# Side-chain changes in a nanobody against a VbhA antitoxin domain

A largely helical surface that mixes methionines, leucines and tyrosines with acidic groups and an exposed loop backbone poses a double problem: a binder must cover the nonpolar atoms without stranding the polar ones. The target here is an antitoxin VbhA domain-containing protein from Deinococcus, and the binder is a 116-residue nanobody.

Target sequence: MTTLDEQLRAQTEAGVVEAGAREKRRKMVRSVAHSSAMEGMPLGQDMRTMLDAYADGTMTTAEIQARLEAKYRR

Starting design: QVQLVESGGGLVRTGGSLRLSCAASGSTSGILAYKWYRQAPGLQREWIATINSEGRTRYASSVEGRFTGSRENEETVYLYLNNLEPEDTAVYYCEVFPLGSGESYWGQGTQVTVSS

All structures and outcomes are computed predictions, and none has been confirmed by experiment. Each variant is made from the baseline, the best design up to that point. Numbering runs sequentially along each chain, and residues belong to the binder unless assigned to the target.

## I to K at position 31, G to D at position 102

This variant's engagement with the target likely fades sharply. In the baseline, I31 only grazes target Q65, and G102 target M28. Both changes add charge at the interface margin, but the variant cannot be placed reliably, and such slight contacts do not explain the loss.

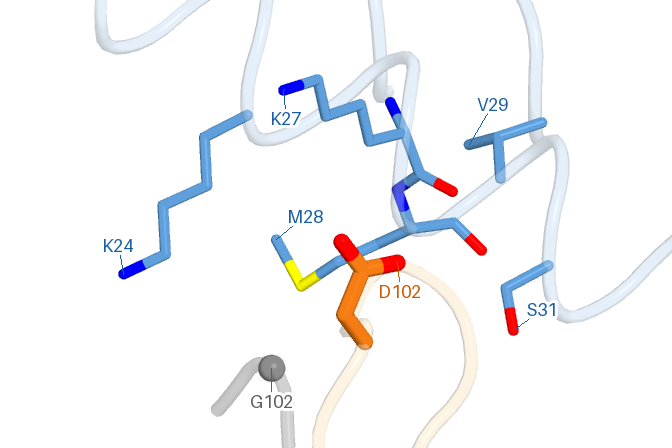
G to D at position 102, overlaid on the baseline pose near target K27 and M28, with the old side chain gray, the new one orange and target residues blue. Dashes in these pictures mark polar contacts in a single prediction; some don't hold up in repeat predictions, and the text doesn't count them.

## R to I at position 58, F to I at position 97

The thing to know about this pair is that it greatly weakens the predicted interaction. R58 hydrogen-bonds to the backbone of target G40 and rests against target M41, while F97 covers target V32. No dependable pose emerges. Lost aromatic packing may contribute, although the changes cannot be separated.

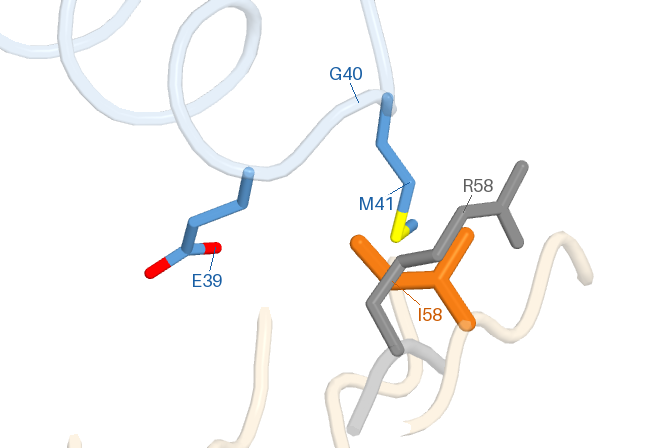
R to I at position 58, beside target E39, G40 and M41.

## T to D at position 57, L to Q at position 99

Relative to the baseline, this variant is predicted to be a far weaker binder. T57 merely brushes target M41, whereas L99 lies against target M28 and Y54. A polar amide plausibly suits that nonpolar patch poorly, though the new arrangement is uncertain.

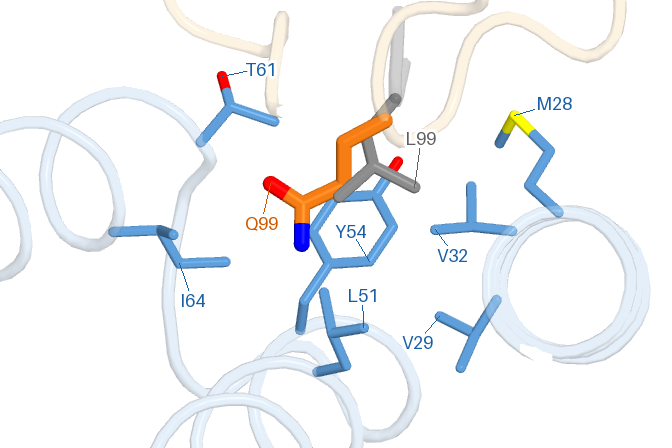
L to Q at position 99, overlaid on the baseline pose near target M28 and Y54.

## E to D at position 54, F to R at position 97

Engagement likely falls steeply with these changes. E54 hydrogen-bonds to the backbone of target G44 and touches target M47 and Y72. Aspartate may be too short to do the same, and arginine would bring charge beside target V32, but no trustworthy pose supports either inference.

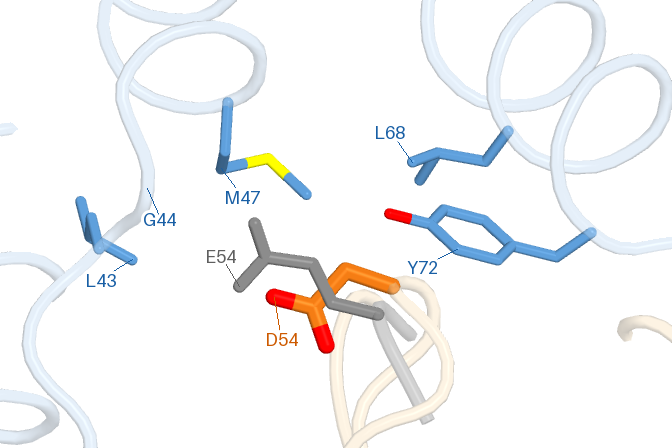
E to D at position 54, near target G44, M47 and Y72.

## G to N at position 30, S to P at position 101

Together these changes severely weaken the modelled interaction. G30 skims target T61 and S101 target M28, too lightly to explain why the variant lacks a clear pose. Removing glycine and adding proline both restrict the backbone, which could reshape the CDR1 and CDR3 binding loops.

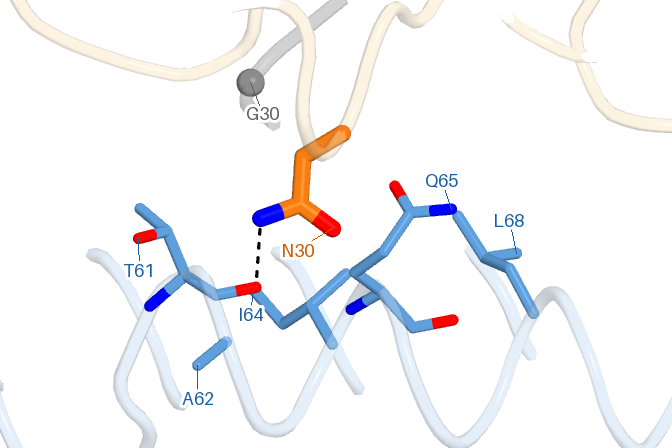
G to N at position 30, near target T61 and Q65.

## T to E at position 50, G to Y at position 100

This variant is expected to bind far more weakly than the baseline. T50 hydrogen-bonds to target E39 and contacts target M41, and the G100 backbone bonds to target Y54. The new pose is unresolved, but glutamate could repel target E39, and tyrosine might crowd CDR3.

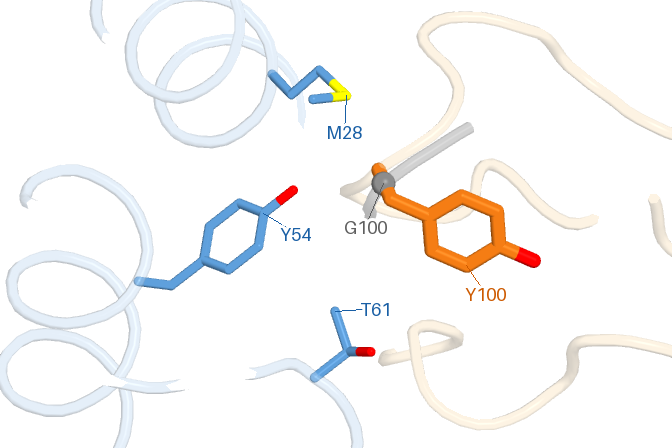
G to Y at position 100, overlaid on the baseline pose near target M28, Y54 and T61.

## K to L at position 35, T to I at position 57

The variant's hold on the target likely loosens greatly. K35 forms a salt bridge with target E39 and a hydrogen bond with target S35, and leucine can make neither. That seems a likelier cause than the change at peripheral position 57, although no reliable pose is available.

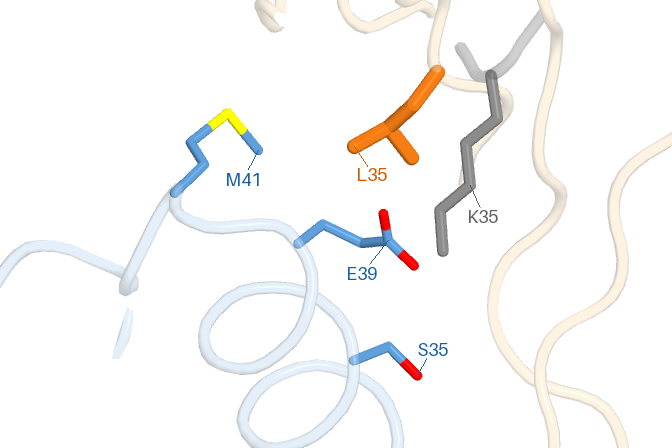
K to L at position 35, beside target S35, E39 and M41.

## G to D at position 30, F to D at position 97

The two aspartates greatly weaken the predicted interaction. G30 lies at the edge of target T61, and F97 covers target V32. The variant's placement is uncertain, but burying a carboxylate against valine would probably be costly.

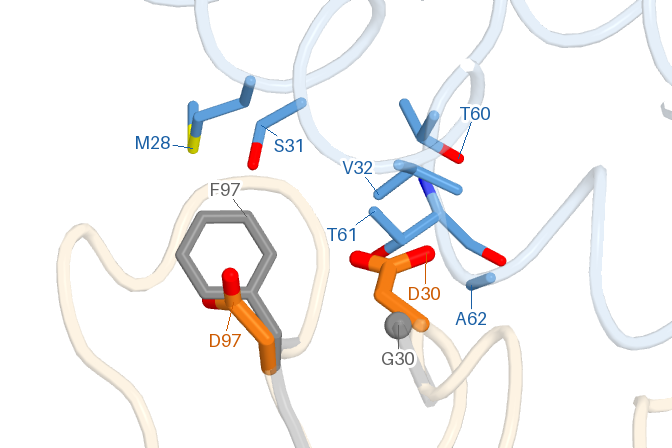
F to D at position 97 and G to D at position 30, overlaid on the baseline pose near target V32 and T61.

## E to L at position 54, S to A at position 101

A far weaker binder is predicted here. Leucine cannot reproduce the E54 hydrogen bond to target G44, while S101 has only a glancing contact with target M28 to lose. Leaving the target's loop backbone without a partner may matter, though no credible pose shows this.

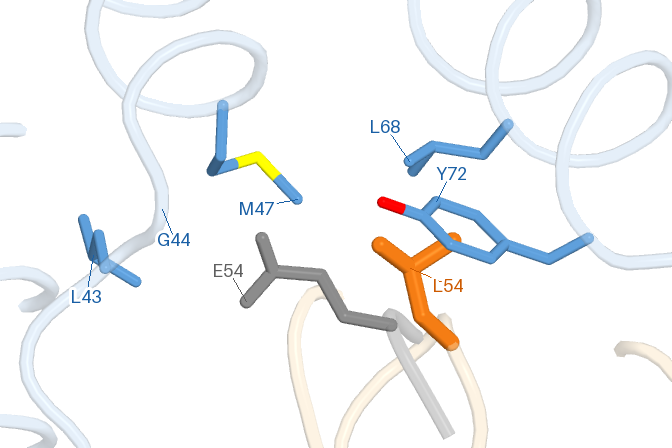
E to L at position 54, overlaid on the baseline pose near target G44, M47 and Y72.

## S to Y at position 29, G to Q at position 30

This variant's engagement likely drops sharply. S29 hydrogen-bonds to target T61 and fits closely against target T61 and A62, with G30 alongside. Two larger side chains may not fit so near the helix, which would account for the lack of a settled pose.

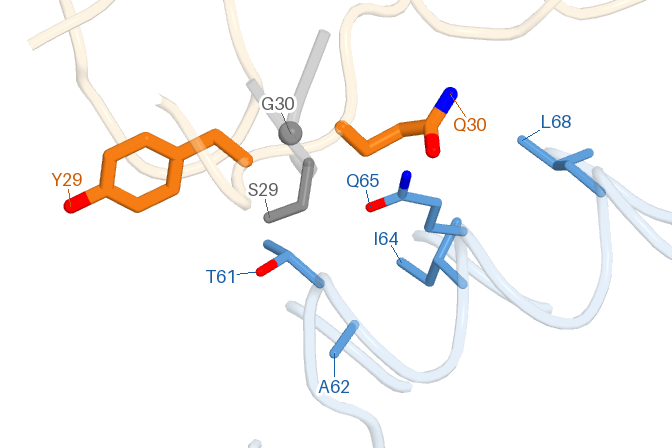
S to Y at position 29 and G to Q at position 30, near target T61, A62 and Q65.

## L to I at position 32, R to I at position 58

These isoleucines are computed to weaken the interaction severely. L32 sits against target M47 and L51, and R58 meets target G40 and M41. Isoleucine branches next to the backbone and may fit either site badly, but the new contacts cannot be determined. The starting design remains the baseline.

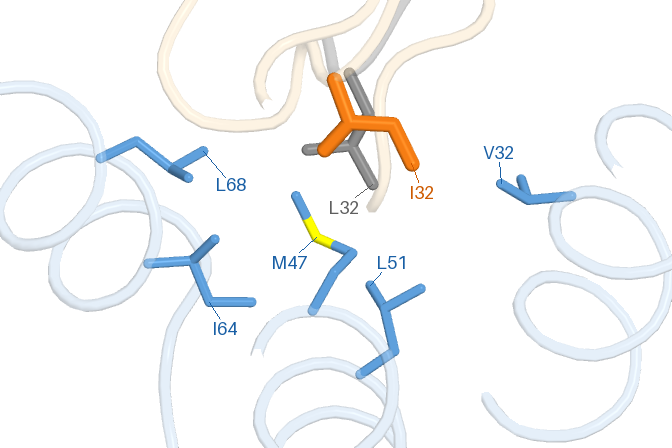
L to I at position 32, near target M47 and L51.

## R to A at position 58, P to M at position 98

Compared with the baseline, this variant is predicted to be a far stronger binder. A58 gives up the hydrogen bond to target G40 and nestles against target E39 and M41, so arginine is dispensable. M98 grazes target M28, where proline made no steady contact, and L99 gains contact with target T61.

Alanine may allow a closer approach than arginine or isoleucine, and removing proline may let CDR3 settle differently. Neither can be credited alone, and both enter the baseline.

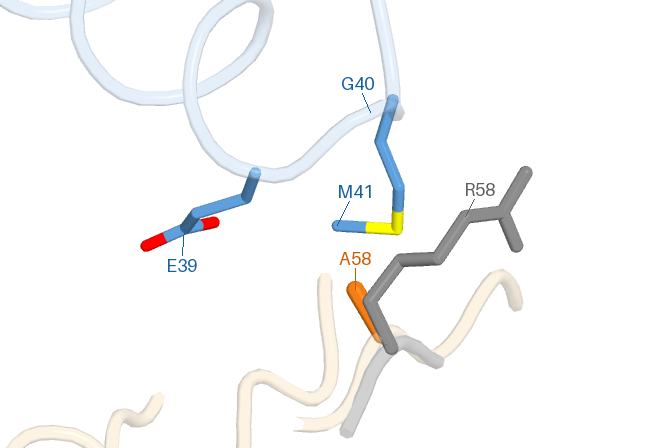
R to A at position 58, beside target E39, G40 and M41.

## T to R at position 57, L to Y at position 99

Engagement with the target likely fades greatly. R57, like threonine, only brushes target M41. Y99 keeps leucine's contacts with target Y54 and T61 and adds target M28, L51 and I64. Elsewhere, L32 reaches target V32, but W47 loses a hydrogen bond to target E39. The larger ring may shift the binder, so more contact need not mean a better fit.

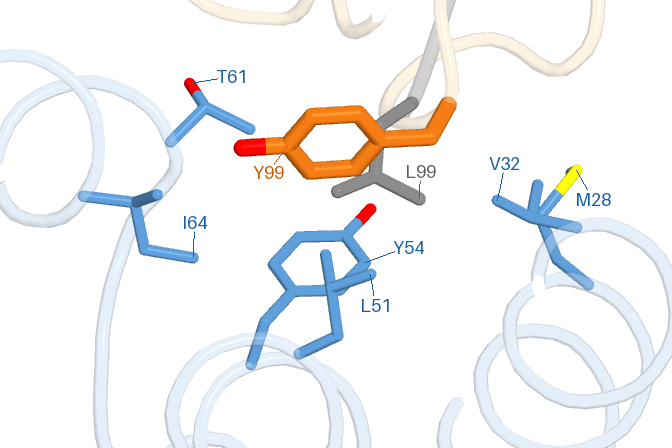
L to Y at position 99, among target M28, L51, Y54, T61 and I64.

## S to Y at position 53, T to I at position 57

The main point about this pair is that it strengthens the predicted interaction. S53 touches only target L68, whereas Y53 spans target L43, M47, L68 and Y72 and hydrogen-bonds to the backbone of target G44. Tyrosine appears well suited to a nonpolar patch with a polar rim.

L32 gains contact with target M47, while E54 releases target G44 and M47, and R56 loses its bond to the backbone of target P42. I57 stays marginal to target M41, so the contacts point toward Y53 without isolating it. Both changes are carried forward.

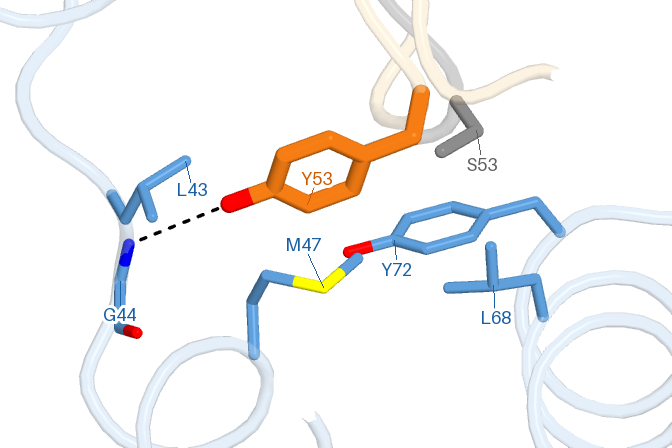
S to Y at position 53, among target L43, G44, M47, L68 and Y72.

## L to P at position 32, T to A at position 50

This variant is modelled as a much weaker binder than the new baseline. Proline may distort CDR1 where L32 meets target M47, and alanine lacks the hydroxyl that T50 offers target E39. No reliable pose helps distinguish these explanations.

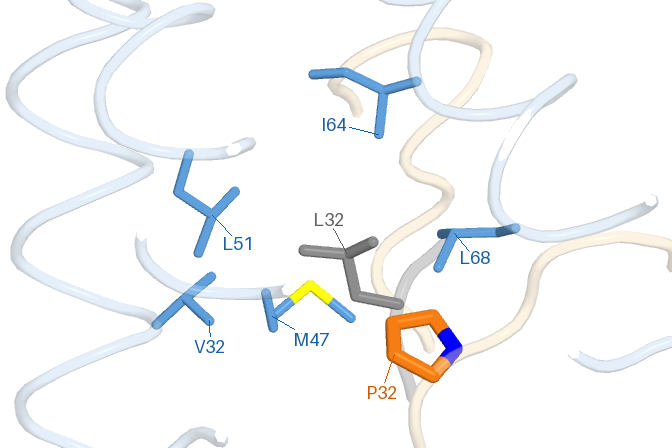
L to P at position 32, near target V32, M47 and L51.

## K to N at position 35, G to Y at position 102

The variant's engagement likely declines steeply. Asparagine, like leucine earlier, cannot preserve the K35 salt bridge to target E39, which suggests that the charge matters. However, tyrosine also adds bulk near target M28, and the resulting pose is uncertain.

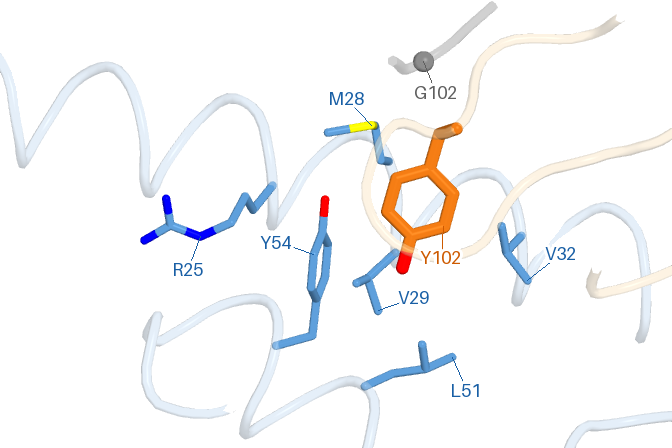
G to Y at position 102, overlaid on the baseline pose near target R25 and M28.

## Y to N at position 53, I to M at position 57

These changes weaken the predicted interaction. Of tyrosine's partners, N53 retains only target L68, and M57 still just skims target M41. L32 loses target M47. Contacts return between S29 and target A62, E54 and target M47, and R56 and target P42, but apparently do not compensate for the missing ring.

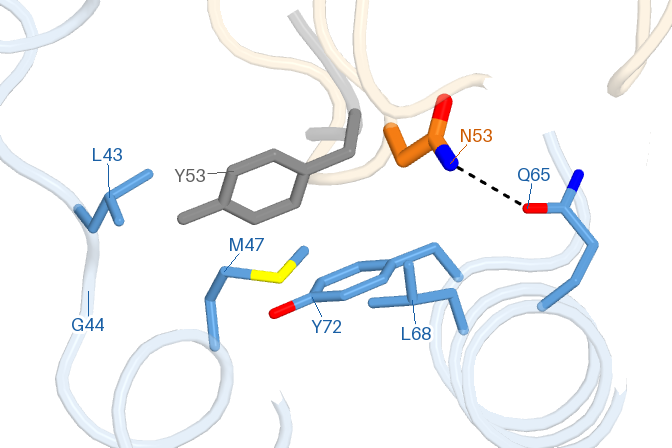
Y to N at position 53, near target L43, M47, L68 and Y72.

## L to Q at position 99, G to L at position 100

Against the baseline, this variant is expected to be a far weaker binder. Q99 trades packing against target Y54 and T61 for contact with target M28 and a backbone hydrogen bond to target Y54. L100 keeps glycine's backbone bond and touches target T61.

Further away, G30 bonds to target Q65 and L32 meets target V32, but S29 loses its bond to target T61 and E74 leaves target E69. As with the earlier glutamine, poorer nonpolar packing at position 99 is a plausible cause.

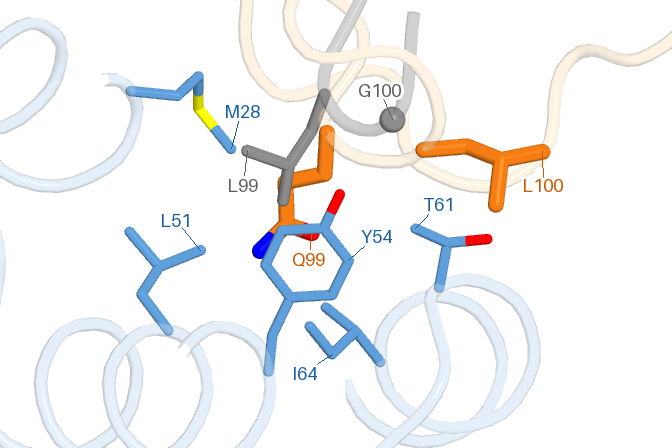
L to Q at position 99 and G to L at position 100, near target M28, Y54 and T61.

## The resulting design and the target's preferences

The best design carries S to Y at position 53, T to I at position 57, R to A at position 58 and P to M at position 98. It is predicted to bind far better than the start, with a confidently modelled interface.

Final design: QVQLVESGGGLVRTGGSLRLSCAASGSTSGILAYKWYRQAPGLQREWIATINYEGRIAYASSVEGRFTGSRENEETVYLYLNNLEPEDTAVYYCEVFMLGSGESYWGQGTQVTVSS

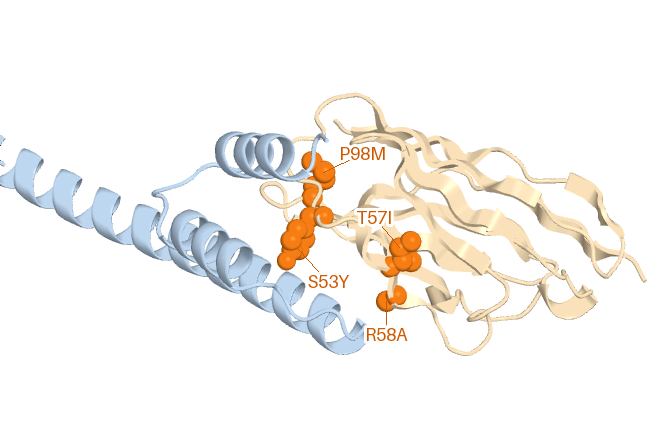
The final complex, with the target pale blue, the binder pale orange and the changed side chains as orange spheres.

The predictions favor polar partners for target E39: a positive charge at position 35 and a hydroxyl at position 50, with a small residue nearby at position 58. They favor tyrosine at position 53, covering target L43, M47, L68 and Y72 while bonding to the loop backbone. Further nonpolar contact comes from L32 at target M47, F97 at target M28 and V32, and L99 at target Y54 and T61. The small residues S29 and G100 supply hydrogen bonds to target T61 and Y54, respectively.

The predictions disfavor neutralizing position 35, placing acid at position 50, charging position 97, enlarging positions 29 and 30, and making position 99 polar or bulkier. Because every variant combines two changes, each of these preferences remains an inference.